# Fitting a minibinder to a TonB-dependent receptor from Bacteroidia

The binder covered a patch of strands and loops on a TonB-dependent receptor from Bacteroidia. This surface offered a phenylalanine, several tyrosines and an isoleucine for hydrophobic packing, along with a small alanine–glycine stretch and scattered charges, mostly acidic. All structures and outcomes here were computed rather than measured, and real binding may differ.

Target sequence: MRTFLIATIAMMLTISASATEKEKNTTVSESESSSVMVISGTITDSLTGEPLAGVEVQIEGAGVKSYTNFDGNFTFKDLTPGEYKLVTSYISYDKATEPLILNERETKVKIELENSK

Starting binder, 78 residues: PSPRARRRLRRMLERLRDEARRKGKKELAEALSEFLRVHLSENPIPASRETAMELYELILEYGDEGAALLHYQFFFEN

In silico complex, binder last:
Amino acid sequence: MRTFLIATIAMMLTISASATEKEKNTTVSESESSSVMVISGTITDSLTGEPLAGVEVQIEGAGVKSYTNFDGNFTFKDLTPGEYKLVTSYISYDKATEPLILNERETKVKIELENSK
Amino acid sequence: PSPRARRRLRRMLERLRDEARRKGKKELAEALSEFLRVHLSENPIPASRETAMELYELILEYGDEGAALLHYQFFFEN
């Protein structure tokens, strides 16, 4: 039985994180806001308020995706400050676009989706 | 898995089934209908890992990553 194959794909990452000897001495421009910012949020049905699981949330232009969990929550980590636009995609619901400005270490967002009849 | 998670998975798979029916994807729609009736109904028969994996692969082949991930998490992660 080799069901481990599927889980292994996700680990491909690899890692050479150590390749960067590190910002310590900063000739790099990583100034003060060391840049580890997080967007988190909740997605719900606009009429019932029920959390929606499995919703795809994509940062427009960056190709980065996240999916809501069983509680309707999603997270993007390792972001830098800036302007972002989240685009949702979910079966039977209208897409929503949520513009955001990231200037704090954590930004929380609430998205309500309308069912497309 | 909690009753709340089970309900949310069921609703997601119901939406996917209905979409598959509209798009003429009969194999996926029938597999979802049977899985929902037998394994995610009020008196469910527990799904074997093999049965759950078979549905996962059909959903992934269809291309709905959100649904595939939710299904996988429900049956294979804890």

Two binder helices formed the interface. On helix 1, Ala5 and Arg8 lay against target Phe70, while Met12, Arg15, Leu16 and Glu19 reached the loop around target Tyr90 and Ile91. On helix 4, Glu65 and Leu69 covered target Tyr67, and Leu70 and Phe74 met target Phe70. Each variant was made from the best design so far, the incumbent, and compared with it.

## Leu70 to Met, Gln73 to Arg

Checked in silico, Leu70 to Met with Gln73 to Arg looked like an upgrade, and the variant became the incumbent. Methionine kept leucine's contacts with target Ala53 and Phe70 and added Gly54 and Asn69, perhaps because an unbranched chain followed the surface more closely. Binder Arg73 found no steady partner, and binder Met12 lost its packing against target Tyr90. Neither replacement was tested alone.

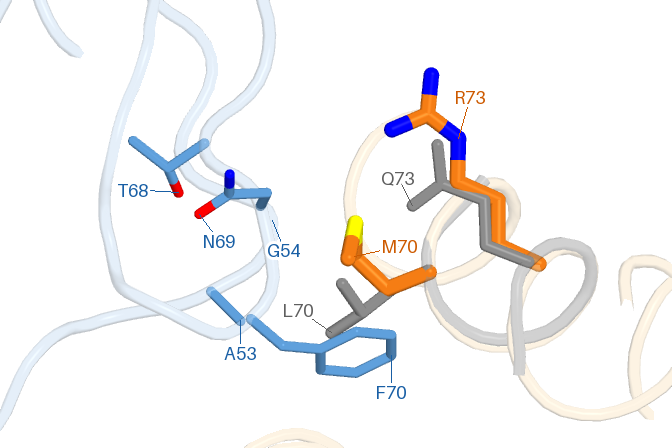
Leu70 to Met and Gln73 to Arg, with old side chains gray, new ones orange, and target residues including Ala53, Asn69 and Phe70 blue. These views use one predicted model apiece and draw its polar contacts as dashes; the text counts only contacts that most of the models share.

## Ala5 to Met, Asp64 to Leu, Ala67 to Asn

The predicted effect of Ala5 to Met, Asp64 to Leu and Ala67 to Asn was a large reduction in binding. The original residues had rested on target Phe70, grazed Ile91 and grazed Gly54, respectively. The variant could not be placed reliably, possibly because the alanine sites had little spare room.

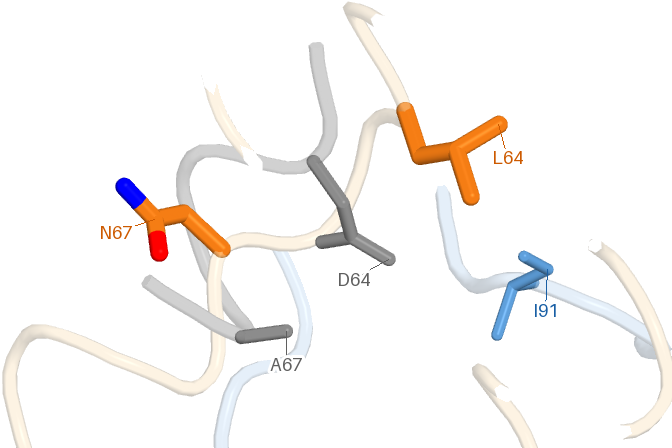
Ala67 to Asn and Asp64 to Leu, overlaid on the incumbent's pose, with target Ile91.

## Glu19 to Asp, Ser41 to Gly, Phe76 to Leu

Once Glu19 to Asp, Ser41 to Gly and Phe76 to Leu were introduced, the modelled interaction strengthened, and all three were carried forward. The shorter acid still lay against target Ile91, and the other two positions had no lasting target contact before or after. The contacts did not explain the gain.

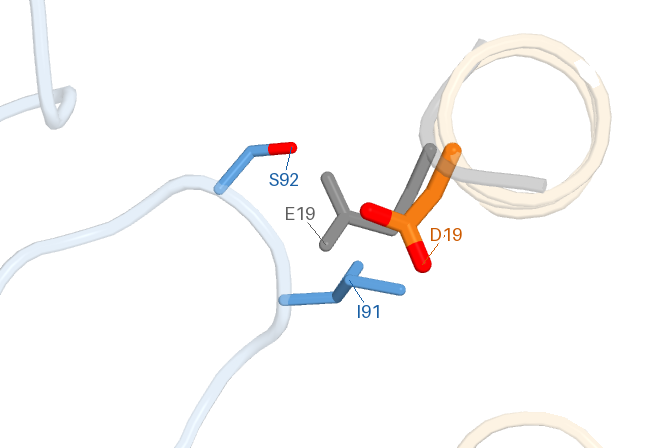
Glu19 to Asp beside target Ile91 and Ser92.

## Arg8 to Leu, Leu16 to Tyr

Against the incumbent, Arg8 to Leu with Leu16 to Tyr was predicted to be far worse. Arginine had lain against target Pro51 and Phe70, hydrogen-bonded to the Phe70 backbone and formed a salt bridge with Asp71. A leucine side chain could supply neither polar interaction, while tyrosine added bulk where binder Leu16 had brushed target Ile91. No dependable pose emerged to show which mattered.

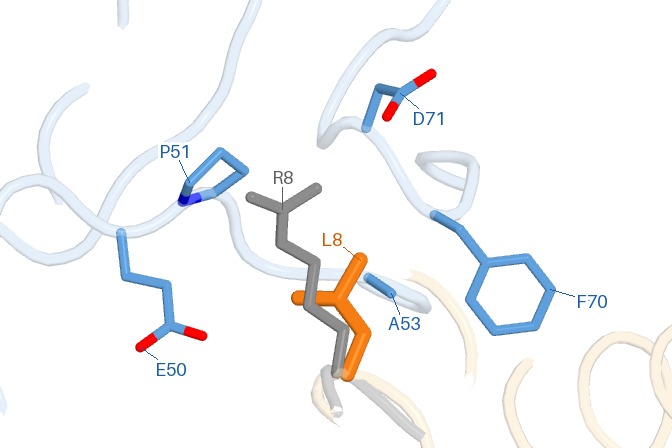
Arg8 to Leu, overlaid on the incumbent's pose, with target Pro51, Phe70 and Asp71.

## Arg7 to Lys, Arg8 to Glu

Arg7 to Lys with Arg8 to Glu amounted to a large predicted setback. Lysine preserved the salt bridge to target Glu50. Glutamate lost the contacts of binder Arg8 and brought a negative charge close to that same target acid, so repulsion probably contributed.

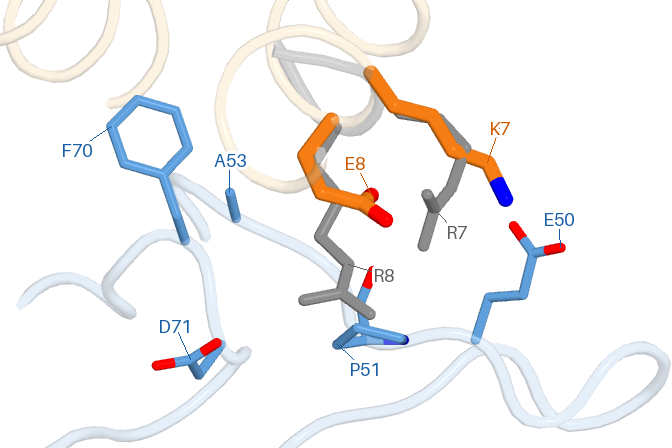
Arg8 to Glu and Arg7 to Lys near target Glu50, Phe70 and Asp71.

## Arg4 to Lys, Asp64 to Glu

Computed binding for Arg4 to Lys with Asp64 to Glu was about unchanged, and the incumbent stayed. Lysine gave up a salt bridge to target Asp71, while the longer acid turned a glancing contact with target Ile91 into packing. These changes may have cancelled, or both may have mattered little.

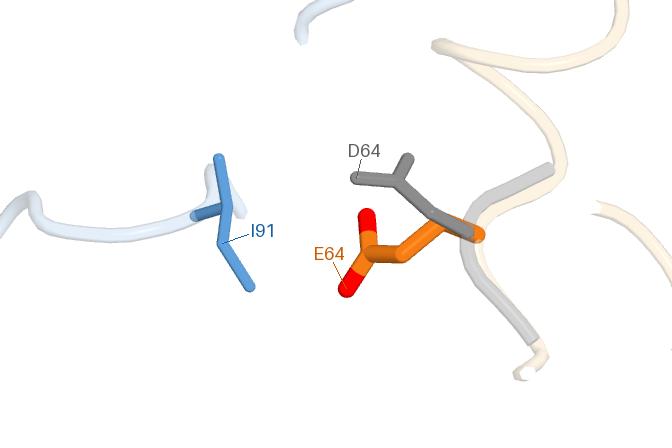
Asp64 to Glu beside target Ile91.

## Leu9 to Trp, Met12 to Leu, Leu69 to Val

In silico, Leu9 to Trp, Met12 to Leu and Leu69 to Val looked like a severe downgrade. The original leucines had covered target Phe70 and Tyr67, and methionine had skimmed target Ala53, Gly54 and Tyr90. All three positions stayed hydrophobic, suggesting a problem of shape, but the new pose was too uncertain to locate it.

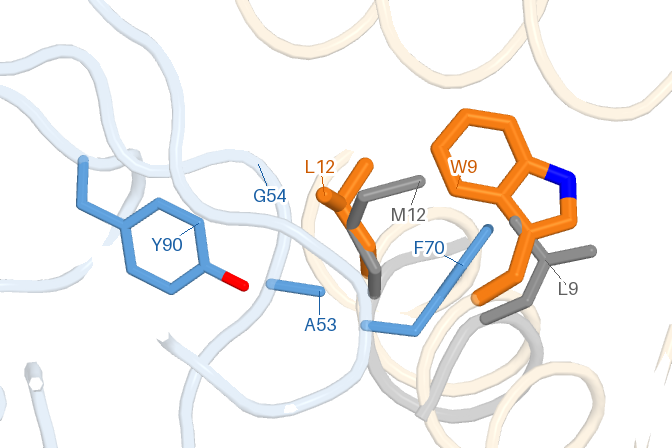
Met12 to Leu and Leu9 to Trp with target Ala53, Gly54, Phe70 and Tyr90.

## Ala5 to Leu, Gly66 to Trp

The expected effect of Ala5 to Leu with Gly66 to Trp was a steep drop in binding. Alanine had sat against target Phe70, and glycine had lightly touched target Gly54 and Tyr67. No reliable complex was found, and the added bulk may have held the helices off the surface.

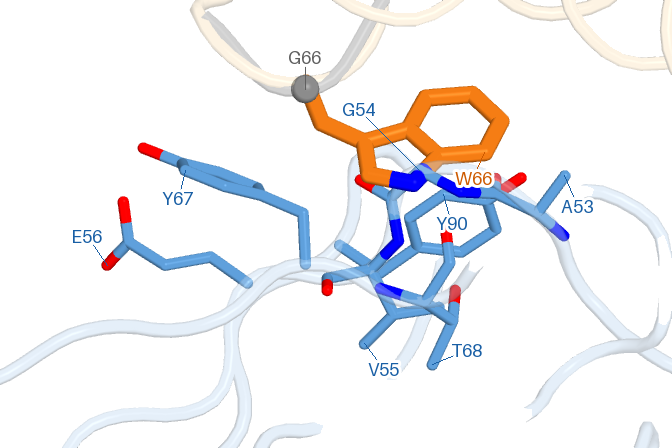
Gly66 to Trp, overlaid on the incumbent's pose, with target Gly54, Glu56 and Tyr67.

## Arg8 to His, Arg11 to Gln, Leu69 to Arg

With Arg8 to His, Arg11 to Gln and Leu69 to Arg in place, the predicted interaction weakened greatly. Histidine kept the hydrogen bond to the backbone of target Phe70 and added one to Glu50, but lost the Phe70 packing and the Asp71 salt bridge. Glutamine gave up a salt bridge to target Glu50, while binder Arg69 still lay on target Tyr67. Losing both charge pairs together may have been costly.

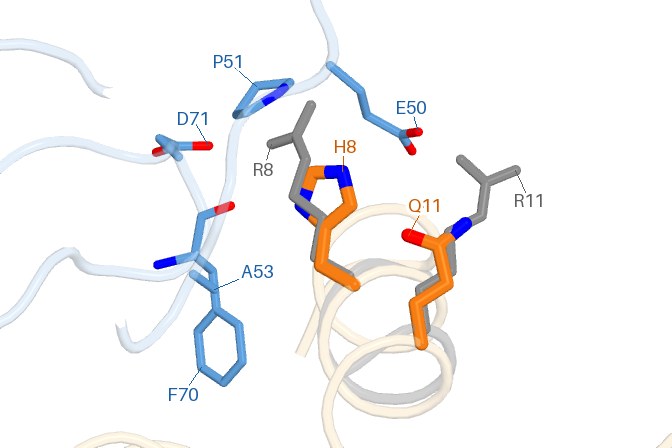
Arg8 to His and Arg11 to Gln near target Glu50, Phe70 and Asp71.

## Arg15 to Tyr, Ala67 to Gly, Phe74 to Val

Relative to the incumbent, Arg15 to Tyr, Ala67 to Gly and Phe74 to Val came out far worse in prediction. Arginine had hydrogen-bonded to target Tyr90 and lain along it and Tyr93, and phenylalanine had met target Phe70. Valine offered less packing surface, and glycine may have loosened helix 4, though the variant's contacts could not be established.

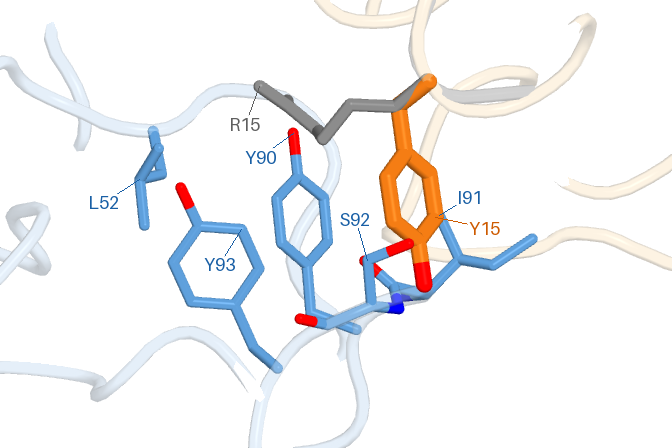
Arg15 to Tyr, overlaid on the incumbent's pose, with target Leu52, Tyr90 and Tyr93.

## Arg8 to Ile, Leu9 to Phe, Gly66 to Asp

Taken together, Arg8 to Ile, Leu9 to Phe and Gly66 to Asp were a major computed setback. Isoleucine could not supply arginine's hydrogen bond to the backbone of target Phe70, and phenylalanine added bulk beside that residue. Aspartate put a charge where glycine had approached target Gly54 and Tyr67. Without a trustworthy pose, each remained a possible cause.

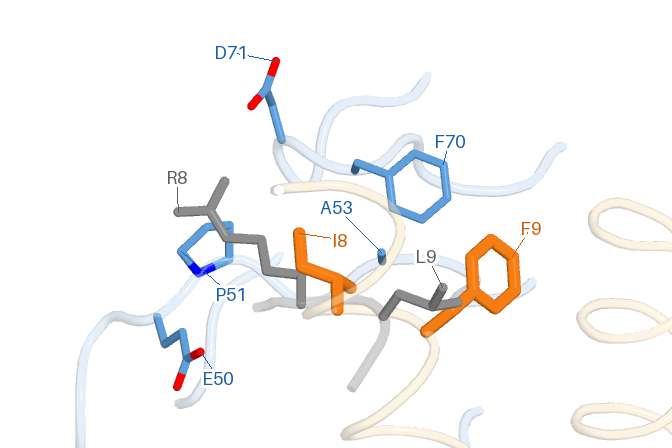
Arg8 to Ile and Leu9 to Phe with target Pro51, Phe70 and Asp71.

## Ala5 to Gly, Asp64 to Gln, Phe74 to Tyr

The calculation for Ala5 to Gly, Asp64 to Gln and Phe74 to Tyr gave weaker binding. Tyrosine stayed against target Phe70 and glutamine gained packing with target Ile91, but glycine kept only a trace of alanine's contact with target Phe70. The missing methyl group may have cost both packing and helix stability.

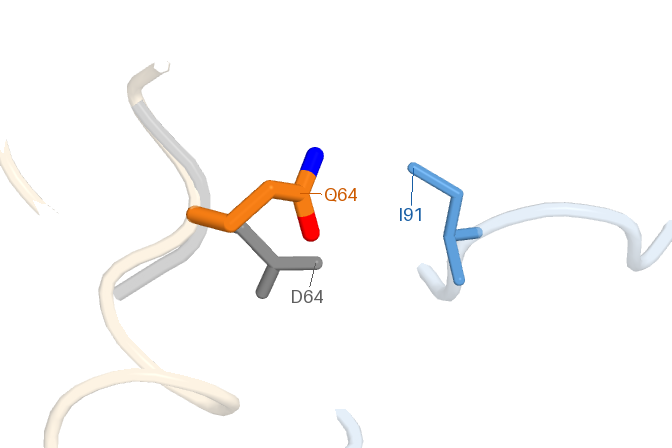
Asp64 to Gln beside target Ile91, with the incumbent overlaid on the new pose.

## Arg7 to Gln, Leu9 to Phe, Glu65 to Tyr

When modelled, Arg7 to Gln, Leu9 to Phe and Glu65 to Tyr looked like a large downgrade. Glutamate, despite lying near target Glu56, had formed a salt bridge with target Lys65 and a hydrogen bond with Tyr67, which the new tyrosine only grazed. Glutamine lost the salt bridge to target Glu50. Binder Phe9 still met target Phe70, but binder Arg8 no longer packed there, so several losses probably added up.

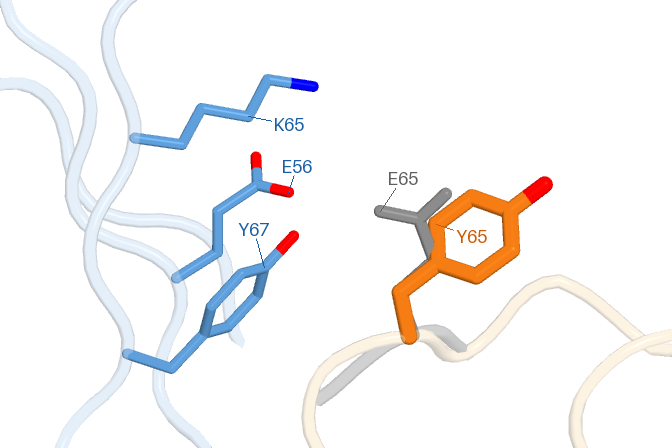
Glu65 to Tyr with target Glu56, Lys65 and Tyr67.

## Arg11 to Lys, Gly66 to Phe, Met70 to Ser

Judged against the incumbent, Arg11 to Lys, Gly66 to Phe and Met70 to Ser sharply reduced predicted binding. Lysine retained the charge that had paired with target Glu50. Serine was probably too short to span target Ala53, Gly54, Asn69 and Phe70, and phenylalanine may have crowded the glycine site. The binder's placement was unresolved.

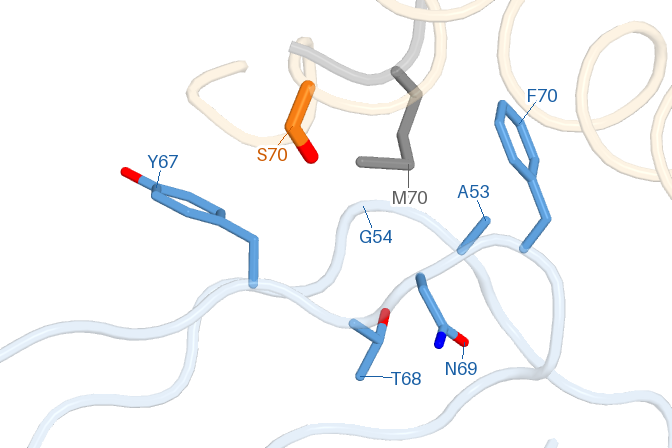
Met70 to Ser, overlaid on the incumbent's pose, with target Ala53, Asn69 and Phe70.

## Leu69 to Tyr, Met70 to Phe

Once Leu69 to Tyr and Met70 to Phe were introduced, the computed interaction became far weaker. Rings replaced the aliphatic chains that had fitted against target Tyr67 and between target Ala53 and Phe70. They may have been too broad and rigid, although no convincing pose was available to confirm this.

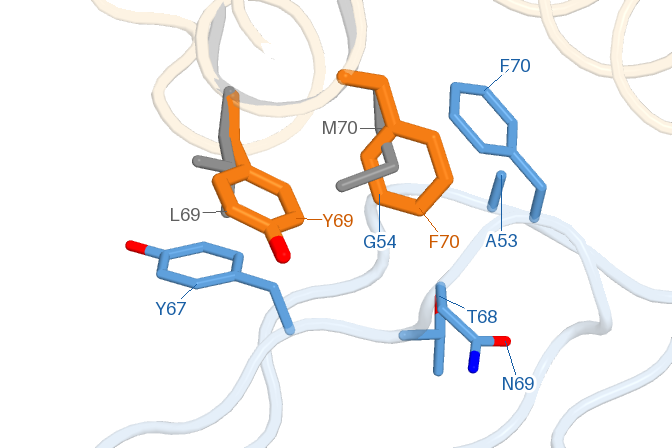
Met70 to Phe and Leu69 to Tyr, overlaid on the incumbent's pose, with target Ala53, Tyr67 and Phe70.

## Glu30 to Lys, Met70 to Asn

Compared with the incumbent, Glu30 to Lys with Met70 to Asn was modelled as much worse. Position 30, on helix 2, had no steady target contact in either form. Asparagine hydrogen-bonded to the backbone of target Thr68 and still met Phe70, but lost Ala53, Gly54 and Asn69. Binder Arg15 also slipped off target Tyr93. The new bond apparently could not repay the lost packing.

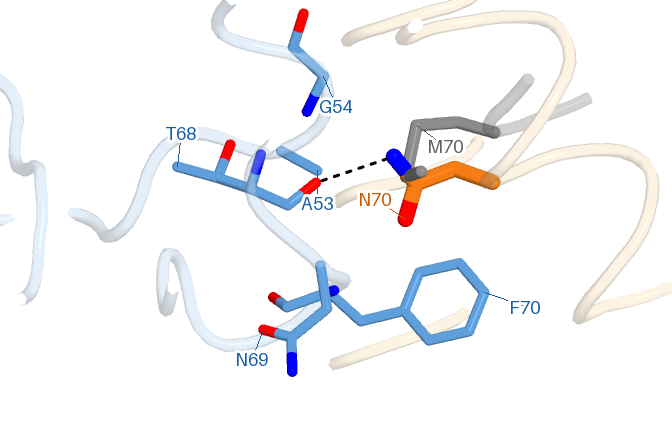
Met70 to Asn with target Ala53, Thr68 and Phe70.

## Arg22 to Leu, Glu65 to Tyr, Met70 to His

In sum, Arg22 to Leu, Glu65 to Tyr and Met70 to His were a heavy predicted setback. Arginine had only brushed target Ser92. Likelier causes were the removal of the acid facing target Lys65 and Tyr67, and a polar ring in place of the well-packed methionine, but the new contacts were uncertain.

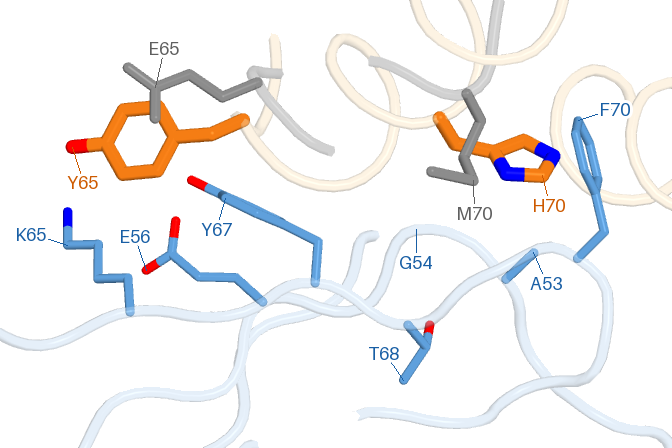
Met70 to His and Glu65 to Tyr with target Ala53, Lys65, Tyr67 and Phe70.

## Arg8 to Asn, Asp64 to Ala, Phe74 to Trp

Computed binding for Arg8 to Asn, Asp64 to Ala and Phe74 to Trp was tighter, and this variant became the incumbent. Asparagine kept only the hydrogen bond to the backbone of target Phe70, so the Asp71 salt bridge was dispensable here. Tryptophan presented a larger ring to target Phe70, and alanine, like aspartate, hardly reached target Ile91.

Elsewhere, binder Met12 settled onto target Ala53. Binder Arg15 left target Tyr90 for Leu52 and a salt bridge with Glu50, while binder Arg7 lost its own bridge to that acid. The gain could not be assigned to any single replacement.

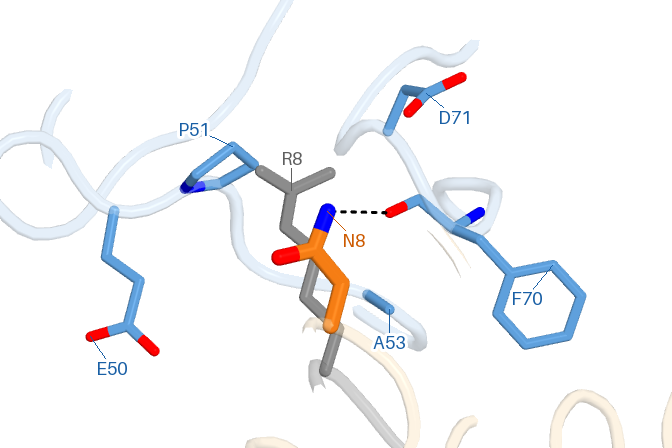
Arg8 to Asn with target Glu50, Pro51, Phe70 and Asp71.

## What this target wanted from a binder

That last variant was the best overall, with a confidently modelled interface and far better predicted binding than the start. It carried Arg8 to Asn, Glu19 to Asp, Ser41 to Gly, Asp64 to Ala, Leu70 to Met, Gln73 to Arg, Phe74 to Trp and Phe76 to Leu.

Final binder: PSPRARRNLRRMLERLRDDARRKGKKELAEALSEFLRVHLGENPIPASRETAMELYELILEYGAEGAALMHYRWFLEN

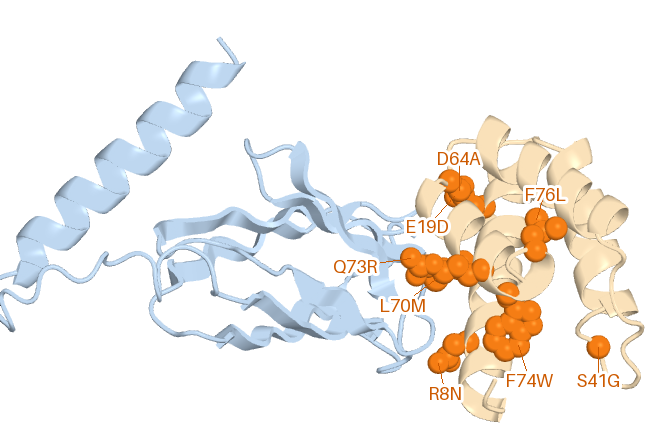
The final complex, with the target pale blue, the binder pale orange and side chains that differ from the start as orange spheres.

The predictions favored surrounding target Phe70 with hydrophobic binder residues of particular sizes: alanine at 5, leucine at 9, flexible methionine at 70 and a large aromatic at 74. At binder position 8, they favored asparagine or arginine donating a hydrogen bond to the target backbone, although that bond alone did not rescue the histidine variant.

Around this center, the favored binder paired Arg11 and Arg15 with target Glu50 and held target Tyr67 with Glu65 and Leu69. Its Leu16 and Asp19 covered target Ile91, and its Asp19 and Arg22 hydrogen-bonded to target Ser92.

Because replacements came in groups, what to avoid remained an inference. The predictions disfavored bulk at binder positions 5 and 66, acidic or aliphatic residues at 8, aromatic rings at 9 and 65, and rings or short polar side chains at 70.